# Redesigning a minibinder against a ribbon-helix-helix protein

The target is a ribbon-helix-helix domain-containing protein from an unclassified Exiguobacterium.

Target sequence: MAASKSRANIYLPEEVHQWYKDRASNQGNTMSGLASFVLQKYMLETKYMEEDLPKFIEIAEKMGYEDPDGLIQVMKTMMEKTAGD

Starting binder sequence: SLEDIVELGLIIARMFALEAEKVAKKSKKSKRRFRKAFKKYAKGVKKFFKAYGLDDDVKELEDIEEIFDNPLDFN

Here is the predicted structure of the unmutated complex.
Amino acid sequence: MAASKSRANIYLPEEVHQWYKDRASNQGNTMSGLASFVLQKYMLETKYMEEDLPKFIEIAEKMGYEDPDGLIQVMKTMMEKTAGD
Amino acid sequence: SLEDIVELGLIIARMFALEAEKVAKKSKKSKRRFRKAFKKYAKGVKKFFKAYGLDDDVKELEDIEEIFDNPLDFN
Repeated sequence: MAASKSRANIYLPEEVHQWYKDRASNQGNTMSGLASFVLQKYMLETKYMEEDLPKFIEIAEKMGYEDPDGLIQVMKTMMEKTAGD
Repeated sequence: SLEDIVELGLIIARMFALEAEKVAKKSKKSKRRFRKAFKKYAKGVKKFFKAYGLDDDVKELEDIEEIFDNPLDFN
């Protein structure tokens, strides 16, 4: 059993509800699957800006790096190269 | 320090998950290569976390893997 999940009920304006239903269908996804992803993505992006970037900068500076922003770009490039490009 | 290594491991995993949306718009070949790269990275990090008894961090990494997989599965 790899994941623990909680259920939440939300109320959406009809236009919003239909938009997500249609978009999910076009992707071959369920509406609940798309909605769950959107919520998780928002959390991840917010956590990245508020927590991960400051922590990464702190660690990089402890390691003697003078350009943490440049290091972030190198790491993104390294992720692509790890894919075998 | 161990705490710093753990934090970097999780931060990098989150960066992979954020980049997955961009990769999801690319060719099937690019998506497959990117997924393989992350799976290899995540496997190594989980092995390291398990070796140090870091079960909560393994769970957090597994949650990140789920977020990573979604855009590649549905785009």

All structures and binding effects described here are computed by a model rather than measured.

1. The mutation E19K reverses a charge in the binder's first helix, where Glu19 lies near the like-charged target Glu80. The mutant is predicted to bind less avidly than the parent sequence, here the starting binder. It cannot be placed reliably on the target, so why removing an apparent repulsion hurts is unexplained. The parent is kept, as it is whenever a variant brings no gain.

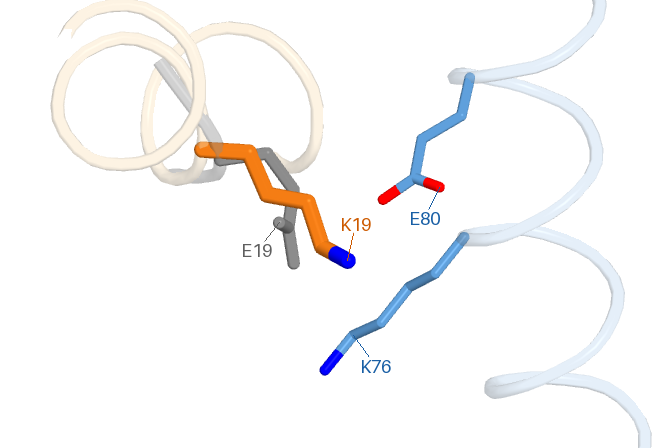
E19K is laid onto the parent's pose near target Lys76 and Glu80, with the old side chain gray, the new one orange and target residues blue. The close-ups each come from a single predicted structure, whose polar contacts are dashed; the discussion ignores those that don't recur across predictions.

2. E66D and I67K alter the binder's third helix, where Glu66 forms a salt bridge with target Lys5 and Ile67 rests against target Gln40 and Leu44. Were the binder to take on both, the expected result would be weaker binding. The pose is uncertain. A charge beside nonpolar Leu44 may be costly, but the shorter acid could also contribute.

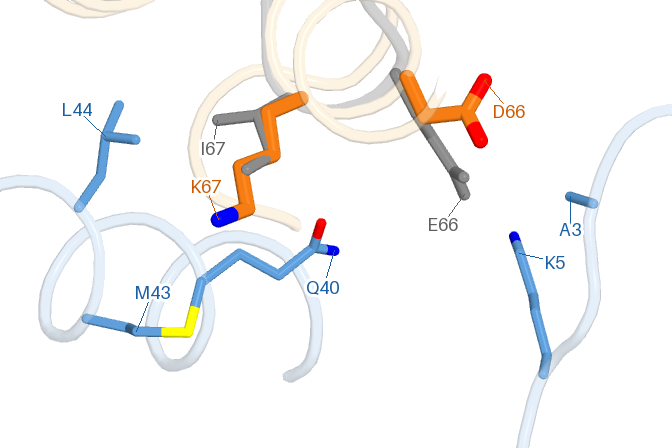
I67K and E66D are laid onto the parent's pose beside target Ala3, Lys5, Gln40, Met43 and Leu44.

3. E21L replaces binder Glu21, which pairs with target Lys41 but lies near target Glu45, while K26R changes a loop residue with no lasting contact. The variant is predicted to be about as strong a binder as the parent sequence. With no dependable pose, any trade of contacts remains hidden, and neither mutation is kept.

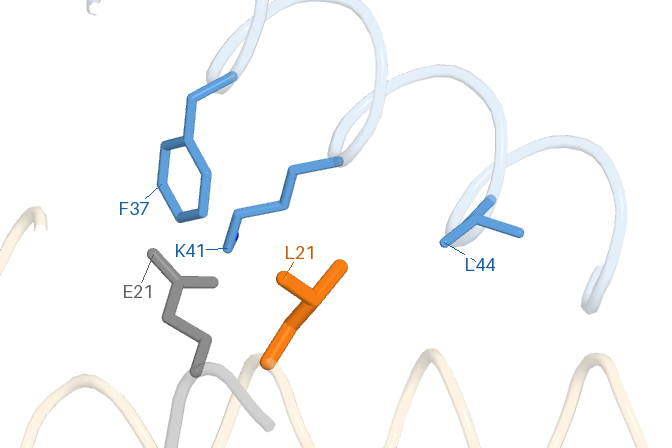
E21L is shown with target Phe37, Lys41 and Leu44.

4. I11M, E21Y and E60K come together. Binder Ile11 lies against target Asp52 and Phe56, and the two glutamates form salt bridges with target Lys41 and Lys47, respectively. For this variant, the modelled interface binds worse. Its geometry is unresolved, and although losing two acidic partners for those lysines is a plausible cause, no mutation can be singled out.

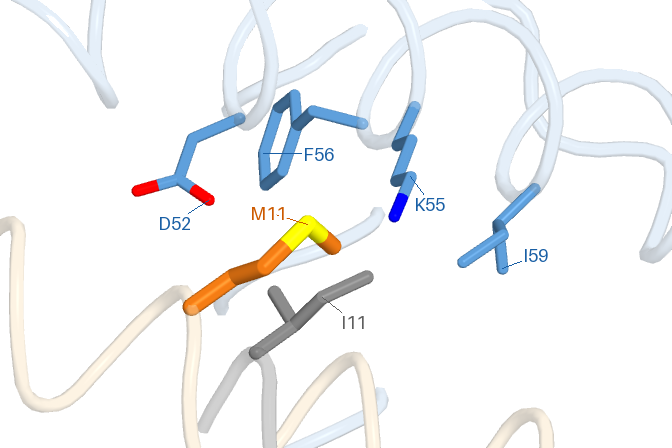
I11M is shown with target Asp52, Lys55, Phe56 and Ile59.

5. E19K, near target Glu80, is now paired with P71I, which replaces a third-helix proline touching target Phe37. The mutant is predicted to bind far more avidly and becomes the parent sequence. The binder shifts: Ile71 keeps the Phe37 contact, Glu21 joins it, Ala17 meets target Leu44, and Asn70 leaves Phe37 to hydrogen-bond with target Gln40. Binder Lys19 has no steady partner in this model. Since E19K alone is unfavorable, P71I appears decisive, perhaps because isoleucine offers more nonpolar surface and restores the backbone NH that proline lacks.

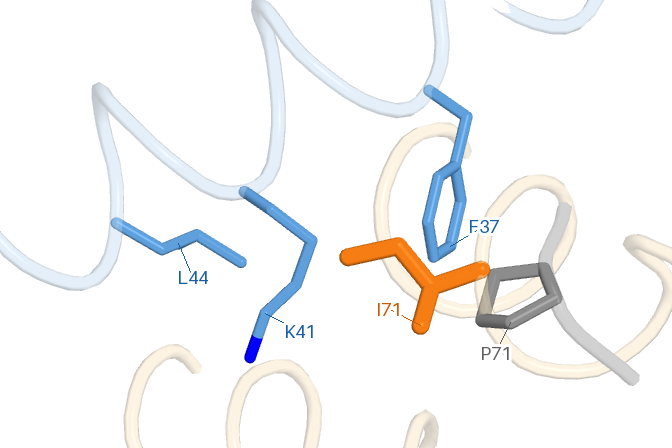
P71I is shown with target Phe37, Lys41 and Leu44, the old binder laid onto the new pose.

6. F48L shrinks a residue in the binder's second helix that makes no consistent target contact. The computed result is an improvement in binding, and the mutation is carried forward. Leu48 also stays clear of the target, but binder Ser30 gains a hydrogen bond to the backbone of target Ala83. The effect is probably indirect, through repacking within the binder.

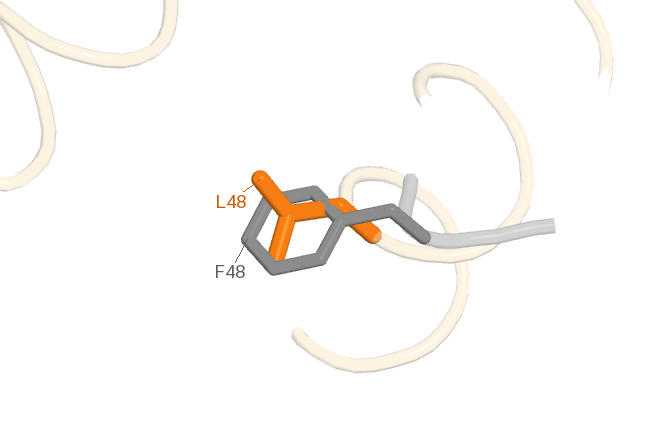
F48L is shown with no target residue close enough to draw.

7. L8I, F34Y and E66R alter one residue in each binder helix. Leu8 contacts target Phe56, Ile59 and Met63, Phe34 contacts target Met79 and Ala83, and Glu66 grazes target Lys5. This variant is predicted to be a weaker binder than its parent. Arg66 reaches target Ser4, but Ile8 loses Met63 and Tyr34 holds no stable contact, suggesting that lost nonpolar packing is the cost.

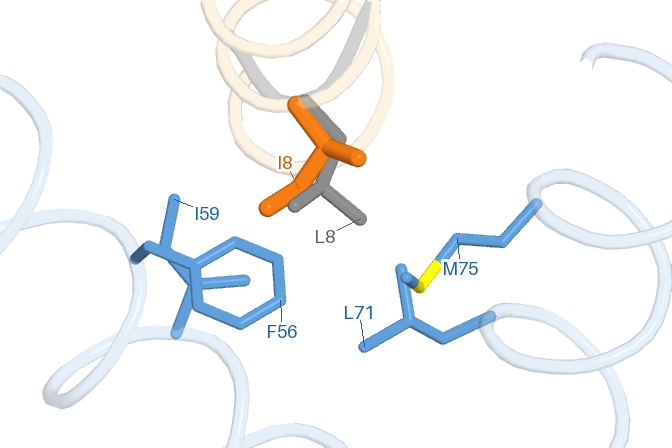
L8I is shown with target Phe56, Ile59, Leu71 and Met75, the old binder laid onto the new pose.

8. L10K puts a charge at a first-helix position that does not steadily engage the target. The modelled interface binds about as before, and the parent sequence stands. Binder Lys10 likewise finds no partner, which probably explains the tolerance.

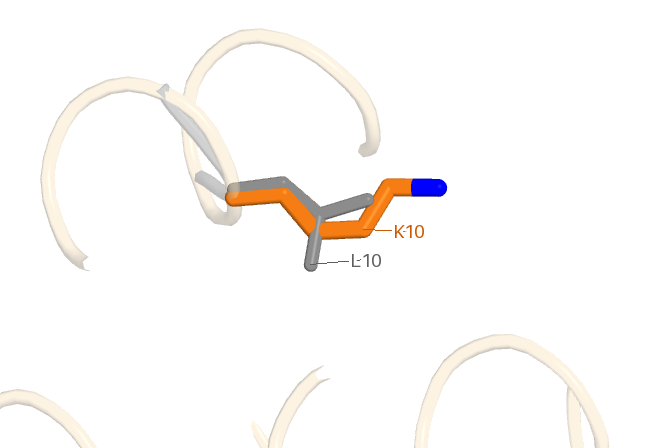
L10K is shown with no target residue within drawing distance.

9. I67Y places a large aromatic ring where binder Ile67 meets target Gln40 and Leu44. The mutant is expected to bind far less avidly than the parent sequence. No reliable pose emerges, but this single mutation suggests that the site accommodates a compact aliphatic group much better than a bulky ring with a polar tip.

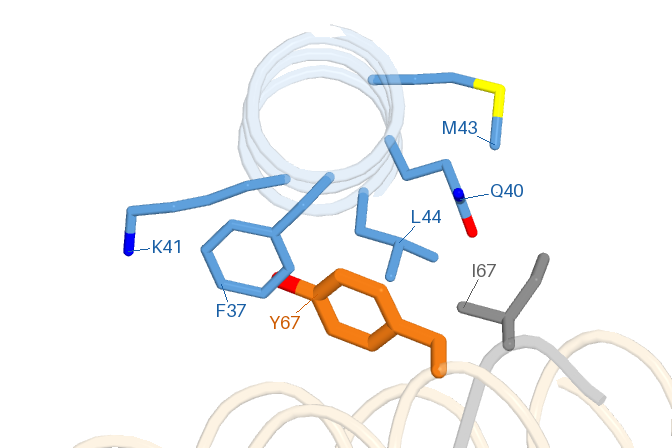
I67Y is shown with target Phe37, Gln40, Lys41, Met43 and Leu44.

10. L8K, E21D and F74Y affect three patches. Binder Leu8 touches target Phe56, Ile59 and Met63; Glu21 touches target Phe37 and Lys41; and Phe74, in the terminal loop, touches target Asn29, Leu34 and Phe37. Were the binder to adopt all three, the predicted result would be a large loss of binding. In a shifted pose, Tyr74 adds hydrogen bonds to target Gln27 and Asn29, but Lys8 retains only Phe56, and Asp21 keeps its salt bridge while losing Phe37. Binder Asp4 and Met15 also lose their packing against target Ile59 and Met75, respectively. Charge in the nonpolar patch around position 8 is a likely contributor.

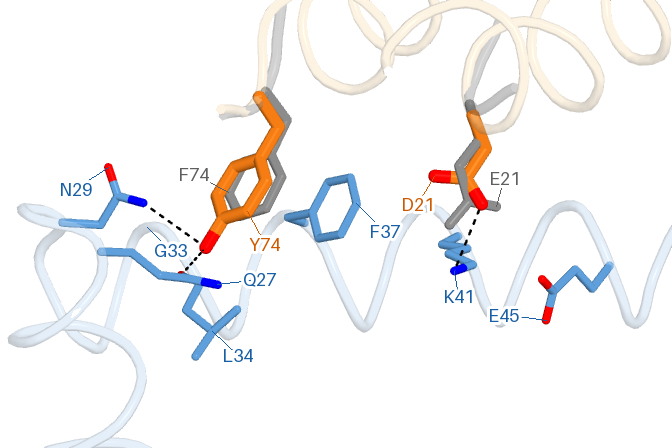
F74Y and E21D are shown with target Gln27, Asn29, Gly33, Leu34, Phe37, Lys41 and Glu45.

11. E21L and K26R return in the current parent, where binder Glu21 contacts target Phe37 and Lys41, and binder Lys26 now pairs with target Asp85. The variant is the weaker binder by prediction. Leu21 keeps the packing but cannot form a salt bridge, and Arg26 only brushes target Ala83 and Gly84. A bridge that the parent makes between binder Lys19 and target Glu80 also disappears, as does the contact of binder Met15 with target Met75. The lost ion pairs may account for the decline.

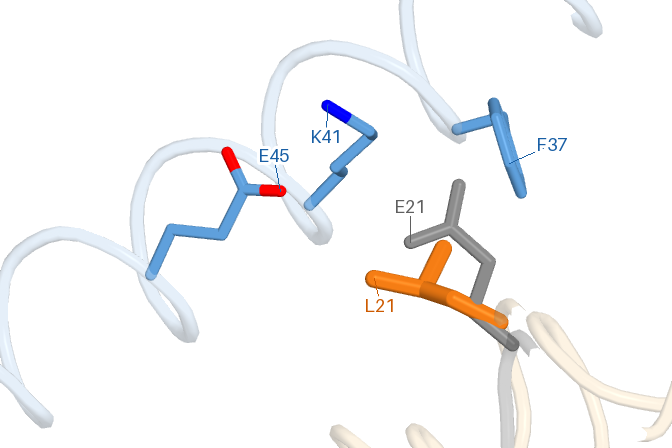
E21L is shown with target Phe37, Lys41 and Glu45.

12. K26R alone replaces the binder lysine paired with target Asp85. The computed interface binds about as well as the parent's, and the mutation is not retained. Arg26 preserves the salt bridge and lies against Asp85, although binder Asn75 loses a hydrogen bond to target Asn29. Either positive side chain seems adequate in this setting.

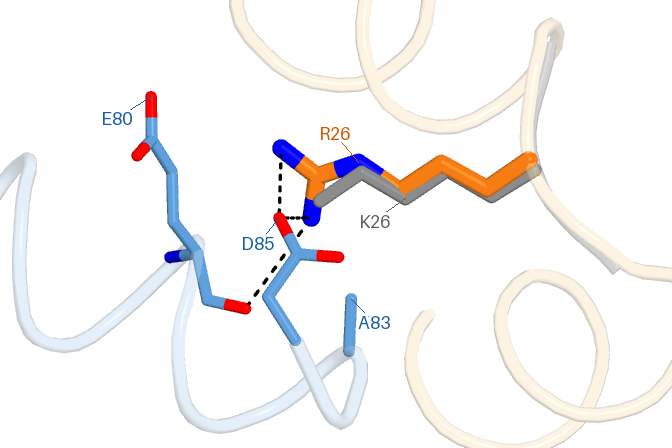
K26R is shown with target Glu80, Ala83 and Asp85.

13. L10K and K26R combine a change away from the interface with replacement of the lysine that pairs with target Asp85. The mutant is predicted to bind less avidly than the parent sequence. Binder Lys10 remains unengaged, while Arg26 loses the bridge and merely skims target Ala83. Two individually neutral mutations thus prove unfavorable together, possibly because the loop settles differently.

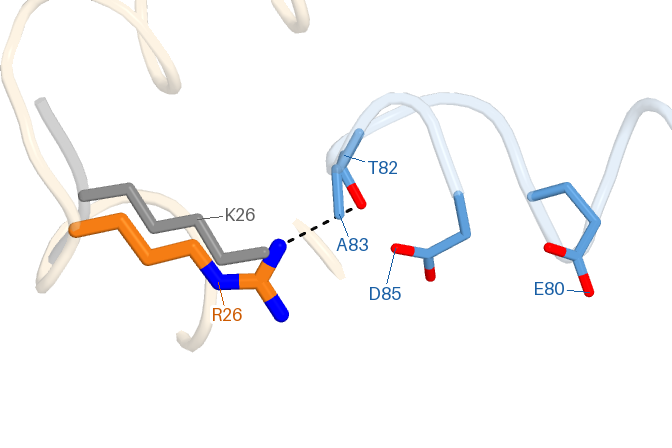
K26R is shown with target Glu80, Thr82, Ala83 and Asp85.

14. E21K reverses the charge of binder Glu21, which touches target Phe37, pairs with target Lys41 and lies near target Glu45. The expected result is a large loss of binding. Lys21 forms a salt bridge with Glu45, but gives up Phe37 and sits against the like-charged Lys41. The new ion pair apparently cannot repay those costs.

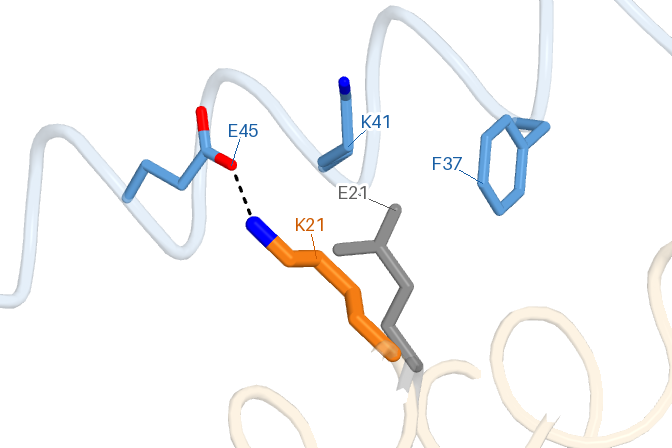
E21K is shown with target Phe37, Lys41 and Glu45.

15. E21L, K22E and K26R are made together. Binder Glu21 and Lys26 pair with target Lys41 and Asp85, respectively, while Lys22 has no regular partner. The variant is predicted to be the stronger binder and becomes the parent sequence. Leu21 lies across target Phe37, Lys41 and Glu45, Arg26 bridges to target Glu80, and binder Lys19 gains contact with target Met79. Only K22E separates this from variant 11, so it makes the difference in this combination. Its own contacts do not explain why, since Glu22 merely approaches the like-charged Glu80. It may help orient the binder's nearby positive side chains.

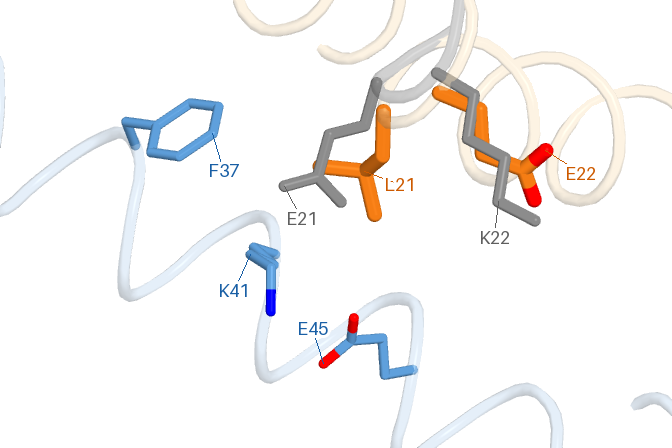
E21L and K22E are shown with target Phe37, Lys41 and Glu45.

16. I67D introduces a short acid where binder Ile67 rests on target Leu44. For this variant, the modelled interface binds far worse. Asp67 scarcely reaches target Gln40 and Met43, binder Arg14 loses Leu44, and binder Asn70 loses its hold on Gln40. New contacts from binder Phe34 and Phe74 do not compensate. Like tyrosine, aspartate seems a poor substitute for a compact nonpolar group here.

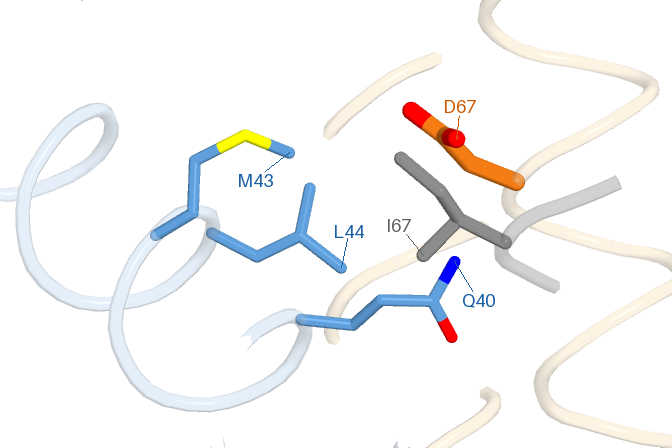
I67D is shown with target Gln40, Met43 and Leu44.

17. L18I and D63I change binder Leu18, which nestles among target Leu44, Glu45 and Tyr48, and Asp63, which grazes target Ala3. The mutant is expected to bind less avidly than the parent sequence. Ile18 loses Glu45, and Ile63 makes no lasting contact. Branching nearer the backbone may fit position 18 less well, though the two effects cannot be separated.

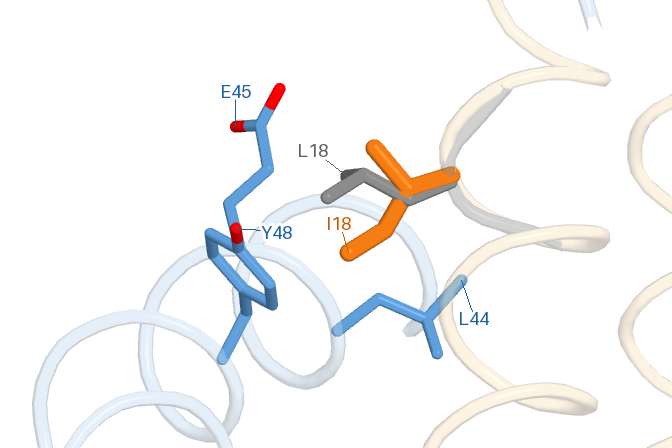
L18I is shown with target Leu44, Glu45 and Tyr48.

18. L8V, L18A and A37G all shorten binder side chains. Leu8 contacts target Phe56 and Ile59, Leu18 contacts target Leu44, Glu45 and Tyr48, and Ala37 brushes target Thr82. Were the binder to take on these mutations, the predicted result would be weaker binding. Val8 keeps only Ile59, Ala18 hardly reaches Leu44, and Gly37 remains marginal. Binder Arg33 and Phe34 gain contacts with target Gly84 and Thr82, but the lost leucine packing probably outweighs them.

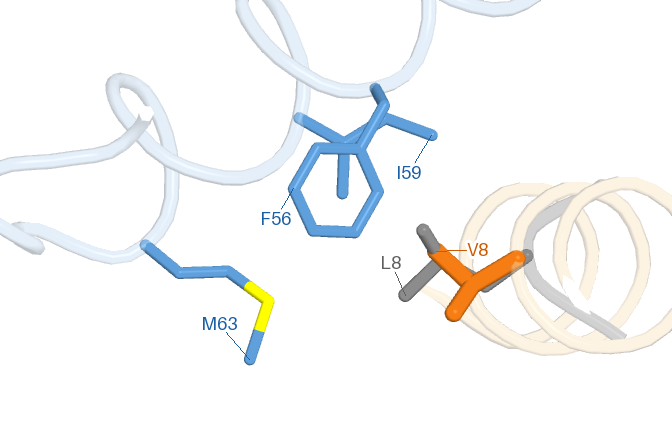
L8V is shown with target Phe56, Ile59 and Met63.

19. F16M, D63L and I67M replace binder residues that respectively touch target Met79, skim target Ala3 and rest on target Leu44. The variant is predicted to be a far weaker binder than its parent. No trustworthy pose is available to explain this. The sensitivity of position 67 makes I67M a suspect, but the other mutations may contribute.

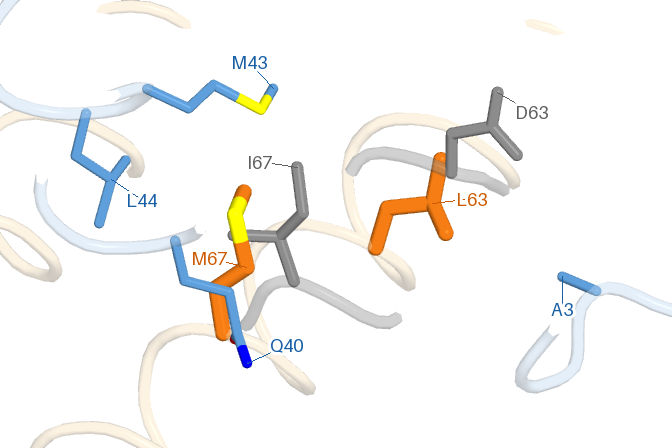
I67M and D63L are shown with target Ala3, Gln40, Met43 and Leu44.

The best design overall is variant 15, carrying E19K, E21L, K22E, K26R, F48L and P71I. Its interface is modelled with confidence, and it is predicted to bind far better than the starting binder.

Final binder sequence: SLEDIVELGLIIARMFALKALEVAKRSKKSKRRFRKAFKKYAKGVKKLFKAYGLDDDVKELEDIEEIFDNILDFN

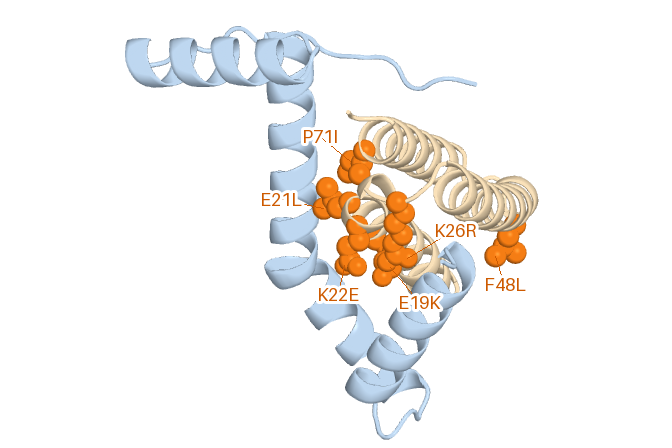
The final complex is shown with the target pale blue, the binder pale orange and side chains that differ from the start as orange spheres.

The predictions favor a binder that covers the target helix bearing Phe37, Leu44 and Tyr48 with well-fitted nonpolar side chains. The clearest evidence supports isoleucine at binder positions 67 and 71, accompanied by Leu18 and Phe74. Binder Leu8 and Ile11 cover the patch around target Phe56 and Ile59, while binder Ile12, Met15 and Phe16 meet target Met75 and Met79.

Polar contacts complete the modelled interface. Binder Asp4 and Arg14 pair with target Lys62 and Asp52, binder Lys19 and Arg26 share target Glu80, and binder Asn70 and Ser30 hydrogen-bond to target Gln40 and the Ala83 backbone. Context matters within the binder: Leu21 and Arg26 are favored only alongside Glu22, and Leu48 appears to help from outside the interface.

The predictions disfavor a charged or aromatic residue at binder position 67 and lysine at 21. Less certainly, because those mutations come in combinations, they also disfavor replacing the leucines at 8 and 18. They give little support to gaining a salt bridge or hydrogen bond at the expense of nonpolar packing.